# A helical minibinder against the imidazole glycerol phosphate synthase subunit HisH

The starting design is a 69-residue minibinder that lays two helices and their connecting loop against HisH, a subunit of imidazole glycerol phosphate synthase, here from Actinomycetota. Every structure and binding outcome below is a prediction, with no experimental measurement behind it.

Target sequence: MTKRVVVLDYGSGNLRSAQRALERVGADVEVTADPSAAAAADGLVVPGVGAFEACMTGLRGIGGEKIIADRLRNGAPVLGVCVGMQILFERGVEFGVETAGCGQWPGSVTRLDAPVIPHMGWNVVDAAKGSRLFAGLDADTRFYFVHSYAAQQWSGREDALVTWATHHVPFIAAVEDGALSATQFHPEKSGDAGATLLANWVEGL

Starting design: MTKQQIISNTEEVVDFGMEAFVLAVMDFLEEKAGLESDNPKAIAVVEATENGQYKFKAEFMKDLRERLS

Predicted complex (target, then binder):
């Protein structure tokens, strides 16, 4: 049956691009801030771009932290994208200031230590063994990254599938942890590879 | 606030601005121009210079100018 996907509109993220990408892979998509629609959807996409603190302010303003937590408590799928991934961690550190995130995963999102920042462009990932998101994609597949910060250590569950990438230093490019998935890259900007990844996620809803 | 803190904060603001701008331009091109994000031109939207800075490709700017004219 056609899967219903809500793209959570809390004032951040590439909402229209995410909508088009999910519709391309056969999802019935609604872009909304409505908590009832977000709770009832087969899948919830949490987008985000820009500063961690601004995203958390917007997310909290619509009760999004609770929406995410309640869905995950019920085993209902959630996909975080870019800053939408970052805010799932305990905290972000920008401008030397710590901001509390959703706290779904332990650890901090911190600035990459690289001579060229932001990390912008197409890059490969080291997909976790057994990944569902990366199923059917080969090792030289590239995804579009645009970020200056990332989670750079994993201290969550041992059985979570953690996909790494490198931009001078290693960083976490994706996590698959039960019902919660997230990518640092933008699948909605990653062409056919991004569409395959989103189709894989929608298939598992 | 120290001089070093002002410099560091300014760099982070610029980095966020670059990120937002690139994503917005990619959205504009995809929506208005029908360019797919895996198009070789989209791959080359932003290039690193030999000094480790980023620039937009001339092809991208030409395409943008044509669509806005």
């Amino acid at each position: 049956m056609t899967k219903r996907v809500v793209v959570l509109d809390y004032g951040s993220g590439n909402l229209r691009s995410a909508q088009r990408a999910l519709e391309r892979v056969g999802a019935d998509v609604e872009v909304t801030a409505d908590p009832s629609a977000a709770a009832a959807a087969d899948g919830l996409v949490v987008p985000g771009v820009g500063a961690f603190e601004a995203c958390m302010t917007g997310l909290r303003g619509i009760g999004g932290e609770k929406i995410i937590a309640d869905r995950l408590r019920n085993g209902a799928p959630v996909l975080g994208v870019c800053v939408g991934m970052q805010i799932l961690f305990e905290r972000g550190v920008e401008f030397g200031v710590e901001t509390a995130g959703c706290g779904q995963w332990p650890g901090s999102v911190t600035r990459l230590d690289a001579p060229v920042i932001p990390h912008m462009g197409w890059n490969v990932v080291d997909a976790a063994k057994g990944s569902r998101l990366f199923a059917g994609l080969d090792a030289d597949t590239r995804f579009y990254f645009v970020h200056s910060y990332a989670a750079q250590q994993w201290s969550g569950r041992e059985d979570a599938l953690v996909t790494w990438a490198t931009h001078h230093v290693p960083f976490i490019a994706a996590v698959e942890d039960g019902a919660l998935s997230a990518t640092q890259f933008h699948p909605e900007k990653s062409g056919d590879a991004g569409a395959t990844l989103l189709a894989n996620w929608v298939e598992g809803l | 606030m120290t001089k070093q803190q002002i410099i560091s904060n300014t760099e982070e603001v610029v980095d966020f601005g670059m990120e937002a701008f690139v994503l917005a331009v990619m959205d504009f091109l995809e929506e208005k121009a029908g360019l797919e994000s895996d198009n070789p031109k989209a791959i080359a939207v932003v290039e690193a210079t030999e000094n480790g800075q980023y620039k937009f490709k001339a092809e991208f700017m030409k395409d943008l100018r044509e669509r806005l004219s």

Helix 1 supplies most of the interface. Near its start, binder residues Asn9, Glu12, Val13 and Phe16 gather around the target's Phe95, while Asp15 pairs with target Arg111. Further along, binder Glu19 hydrogen-bonds to target Ser148, and binder Asp27 and Glu30 form salt bridges with target Lys189. The loop passes the same lysine, and helix 2 rests against the target's Pro118, Met120 and Trp122.

Each step mutates the template, meaning the best design so far, and is judged against it.

## 1. V13L

Binder Val13, in helix 1, packs against target Phe95. Leucine here gives a poorer predicted binder, and valine stays. No reliable pose emerges for the variant; the longer side chain may fit less well beside the ring.

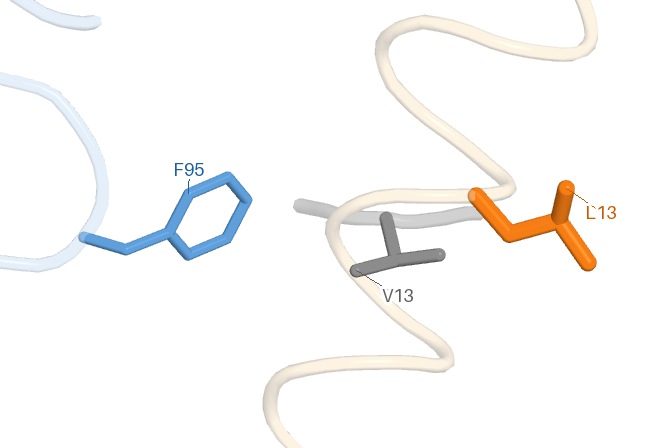
V13L beside target Phe95, with the old side chain in gray, the new one in orange and the target residue in blue. In every panel, a dashed line is a polar contact in that particular model; the description keeps to bonds found in a majority of the models.

## 2. E12F

Binder Glu12 lies against target Phe95 and hydrogen-bonds to its backbone and to target Tyr149. The phenylalanine variant comes out behind in the prediction and is dropped. Its placement is uncertain, but a rigid aromatic ring is plausibly too bulky for this site.

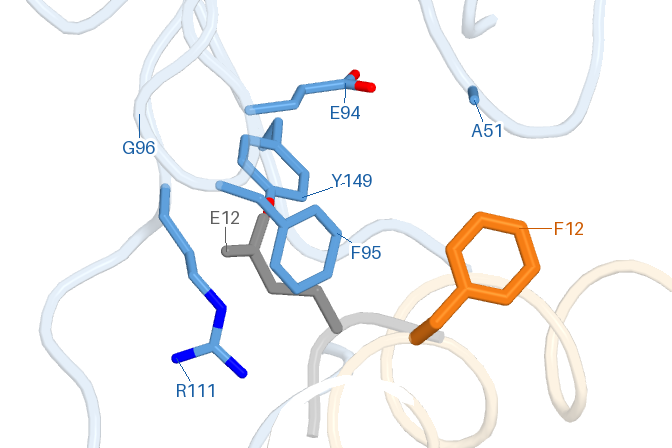
E12F with target residues including Phe95, Arg111 and Tyr149.

## 3. F16H

Binder Phe16 nestles among the target's Gly50, Ala51, Glu94, Phe95 and Tyr149. Histidine is predicted to be deleterious, so the template is unchanged. The new contacts cannot be assigned, though a smaller, more polar ring would probably fill this largely nonpolar niche less well.

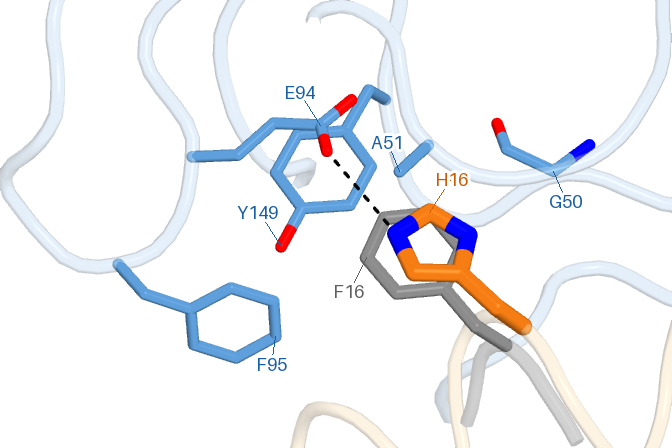
F16H among target Gly50, Ala51, Glu94, Phe95 and Tyr149.

## 4. E12I

Isoleucine now replaces binder Glu12, with its packing on target Phe95 and its hydrogen bonds to that residue's backbone and to target Tyr149. The variant is a better predicted binder and becomes the template.

Ile12 keeps the packing and gives up both hydrogen bonds. Elsewhere, binder Asp27 gains a hydrogen bond to target Asn14, and binder Val46 and Glu50 meet target Tyr144 and Met120, respectively. Binder Val13 loses touch with target Phe95, as does binder Phe16 with target Glu94. A compact hydrocarbon may suit the aromatic neighbor better than a carboxylate, which is costly to strip of water, although the distant shifts could also contribute.

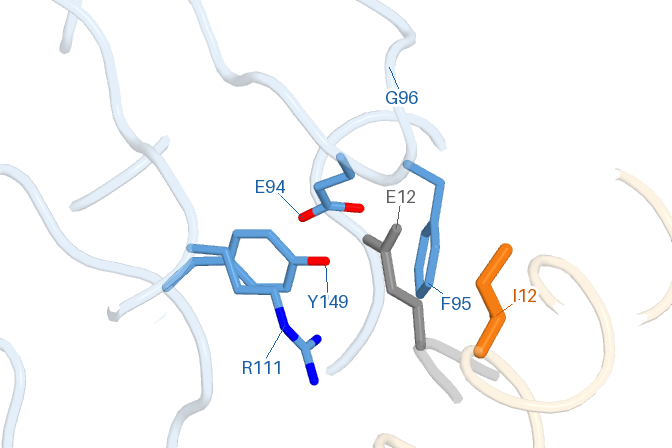
E12I with target residues including Glu94, Phe95 and Tyr149.

## 5. E19M

In the new template, binder Glu19 rests on target Pro118 and Val146, midway along helix 1. Methionine comes out far behind in the prediction and is not kept. It yields no dependable pose. The glutamate's hydrogen bonds to target Ser148 in the starting design suggest that this site prefers a polar tip.

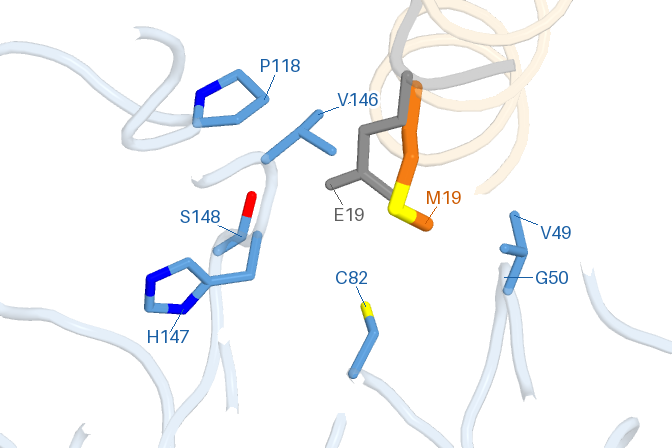
E19M with target residues including Pro118, Val146, His147 and Ser148.

## 6. S37Q

Ser37, in the binder's loop, touches target Trp122 and Lys189 and hydrogen-bonds to the target backbone at Lys189 and Gly191. Glutamine is predicted to be strongly deleterious, and serine remains. The variant cannot be placed with confidence; so close an approach to the backbone probably requires a short side chain.

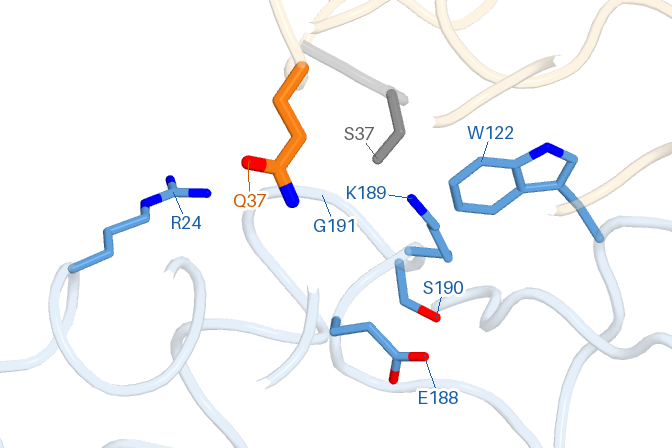
S37Q laid onto the template's pose, near target Trp122, Lys189 and Gly191.

## 7. E36T

The neighboring binder residue, Glu36, forms a salt bridge with target Arg24. With threonine the design is a much poorer predicted binder and is set aside. Its bound arrangement is unresolved. Threonine has neither the charge nor the reach to pair with arginine, which may account for the loss.

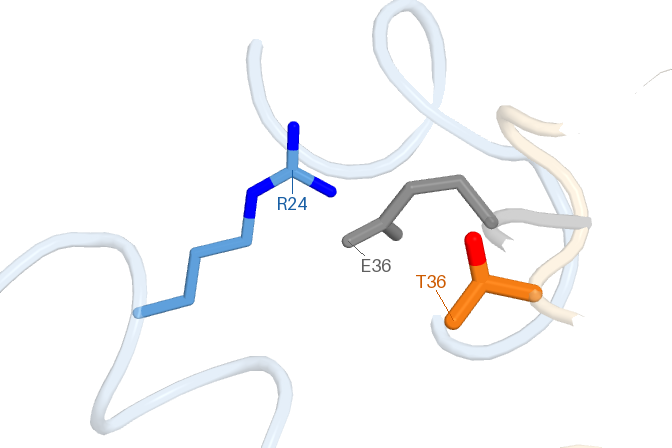
E36T beside target Arg24.

## 8. E11H

Binder Glu11, in helix 1, packs against target Phe95 in the current template. The histidine variant comes out far ahead in the prediction, so the template now carries E11H/E12I.

His11 itself only grazes target Arg111. Around it, three contacts of the starting design return: binder Val13, Phe16 and Met18 meet target Phe95, Glu94 and Pro118, respectively. Meanwhile binder Leu23 leaves target His186, and binder Glu31 loses its packing and salt bridge with target Arg20. Removing a negative charge may let this end of the helix settle better, but the histidine's own contact does not explain so large a gain.

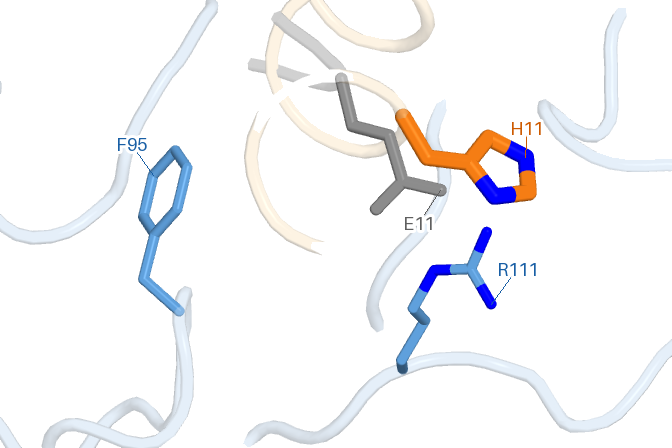
E11H with target Phe95 and Arg111.

## 9. I12L

Binder Ile12, which leans on target Phe95, is exchanged for its isomer leucine. The result is a far poorer predicted binder, and isoleucine is retained. No trustworthy pose is found. Since the two residues match in size and are similarly hydrophobic, the position of the branch appears to matter.

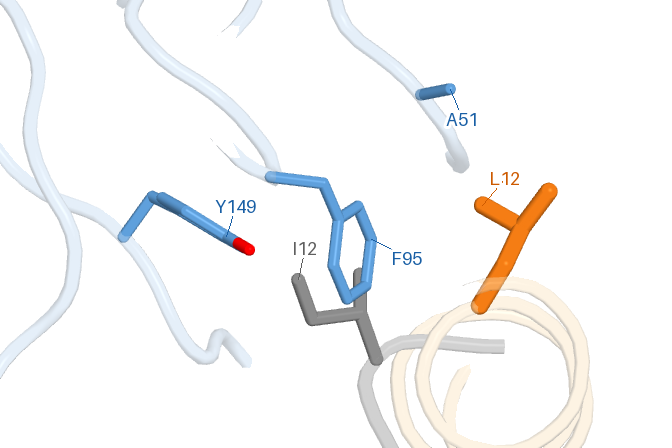
I12L with target Ala51, Phe95 and Tyr149.

## 10. V13L

The mutation of step 1 is now made in the E11H/E12I template, where binder Val13 again contacts target Phe95. It is predicted to be strongly deleterious, and valine stays. The pose is once more uncertain, but losses in both backgrounds suggest a preference for the shorter, β-branched side chain.

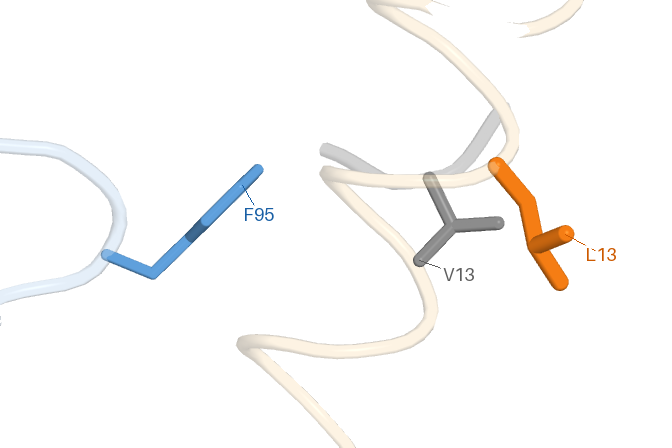
V13L next to target Phe95.

## 11. D38E

Binder Asp38, in the loop, sits on target Gly191 and hydrogen-bonds to the backbone of target Asp192, close to that residue's negative charge. Glutamate falls far behind in the prediction and is discarded. Its contacts are undetermined; the extra methylene may spoil a close backbone fit while leaving the repulsion in place.

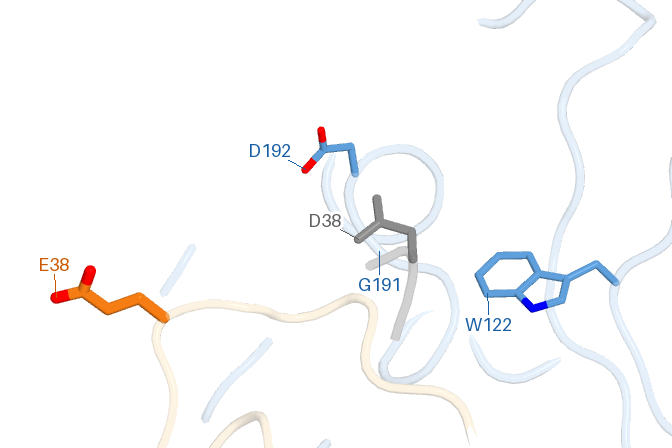
D38E laid onto the template's pose, with target Trp122, Gly191 and Asp192.

## 12. D38P

Proline is tried in place of the same binder aspartate, beside target Gly191 and Asp192. This design is a much poorer predicted binder, so Asp38 remains. No convincing complex is modelled. Proline removes the like charge, but it also restricts the backbone and lacks an amide hydrogen. Together, the two substitutions suggest that local geometry outweighs charge here.

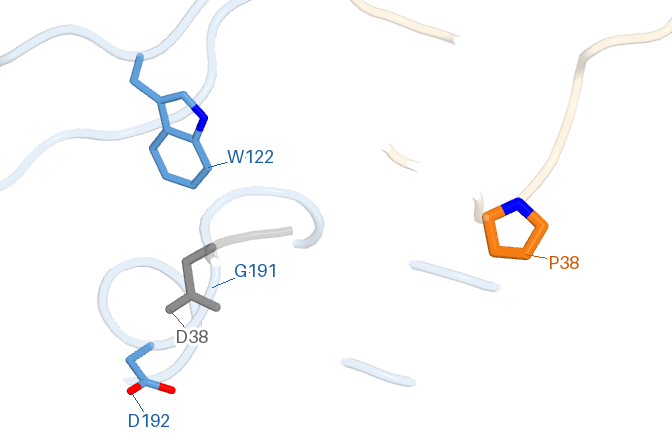
D38P superimposed on the template's pose, near target Trp122, Gly191 and Asp192.

## 13. K57R

Binder Lys57, in helix 2, hydrogen-bonds to the backbone of target Ile117 and lies near the positive charge of target Arg111. The prediction puts arginine far behind, and lysine is kept. Without a reliable pose, one can only infer that the broader guanidinium group fits poorly against this backbone.

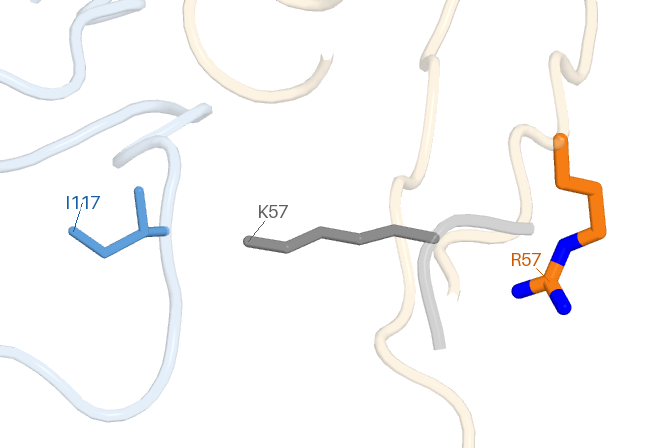
K57R laid onto the template's pose, beside target Ile117.

## 14. I12R

Arginine replaces binder Ile12 at its contact with target Phe95. The mutation is predicted to be highly deleterious and is not adopted. The variant has no well-defined placement. A long, charged side chain probably cannot reproduce isoleucine's compact fit, in keeping with the other residues tried here.

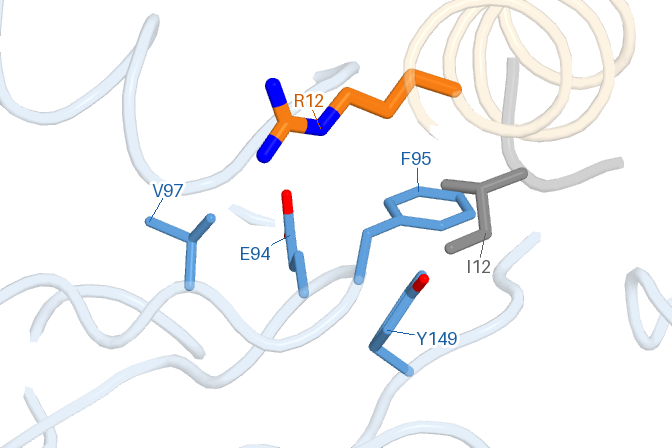
I12R with target Glu94, Phe95, Val97 and Tyr149.

## 15. K41L

Binder Lys41, in helix 2, makes no persistent contact with the target. Leucine gives a far poorer predicted binder, leaving the template as it was. The variant's pose is unclear, and interface contacts do not explain the result. An effect on the binder's own fold is possible.

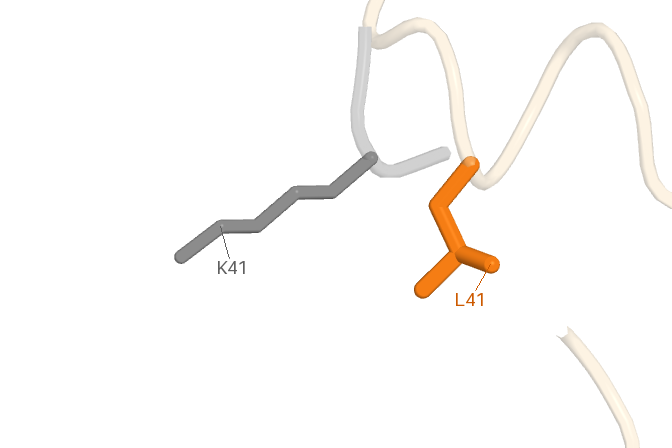
K41L, with no target residue close enough to be drawn.

## The final design and what HisH asks of a binder

The best design is E11H/E12I, which comes out far ahead of the starting design in the prediction and has a confidently modelled interface.

Final design: MTKQQIISNTHIVVDFGMEAFVLAVMDFLEEKAGLESDNPKAIAVVEATENGQYKFKAEFMKDLRERLS

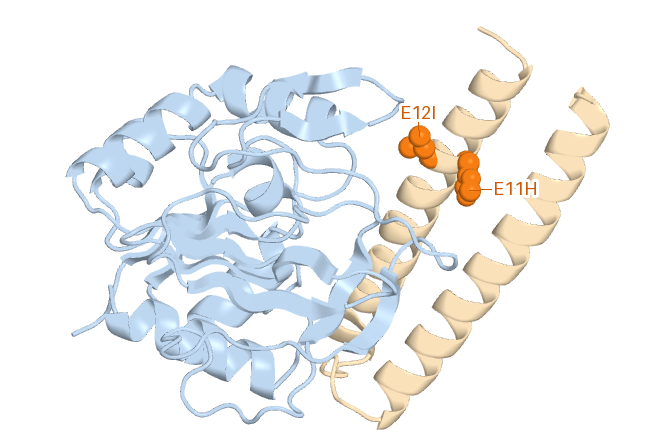
The final complex, with the target in pale blue, the binder in pale orange and the side chains changed by E11H/E12I as orange spheres.

The predictions favor a closely fitted, mostly nonpolar cluster around target Phe95, built from binder Ile12, Val13 and Phe16 and flanked by Asn9. Shape seems to count as much as hydrophobicity: positions 12 and 13 do best with β-branched residues, and position 16 prefers phenylalanine to histidine. At binder position 11, histidine is strongly favored over glutamate despite making little contact.

Further along, the favored design keeps binder Glu19 hydrogen-bonded to target Ser148. Binder Met18, Val22, Leu23, Met26, Val46 and Tyr54 cover a target surface that includes Pro118, Met120, Tyr144 and Val146, although these positions were not varied. Acidic side chains answer the target's basic ones: binder Asp15 pairs with target Arg111, binder Asp27 and Glu30 with target Lys189, and binder Glu30 and Glu36 with target Arg20. For hydrogen bonds to the target backbone, the predictions favor the binder's short Ser37 and Asp38 in the loop and Lys57 in helix 2.

In the binder, the predictions argue against leucine at 12 or 13, bulky or charged residues at 12, losing the glutamates at 19 and 36, and longer side chains at 37 and 38 or proline at 38. They also counsel caution with seemingly harmless mutations, whether conservative, like K57R, or free of steady target contact, like K41L.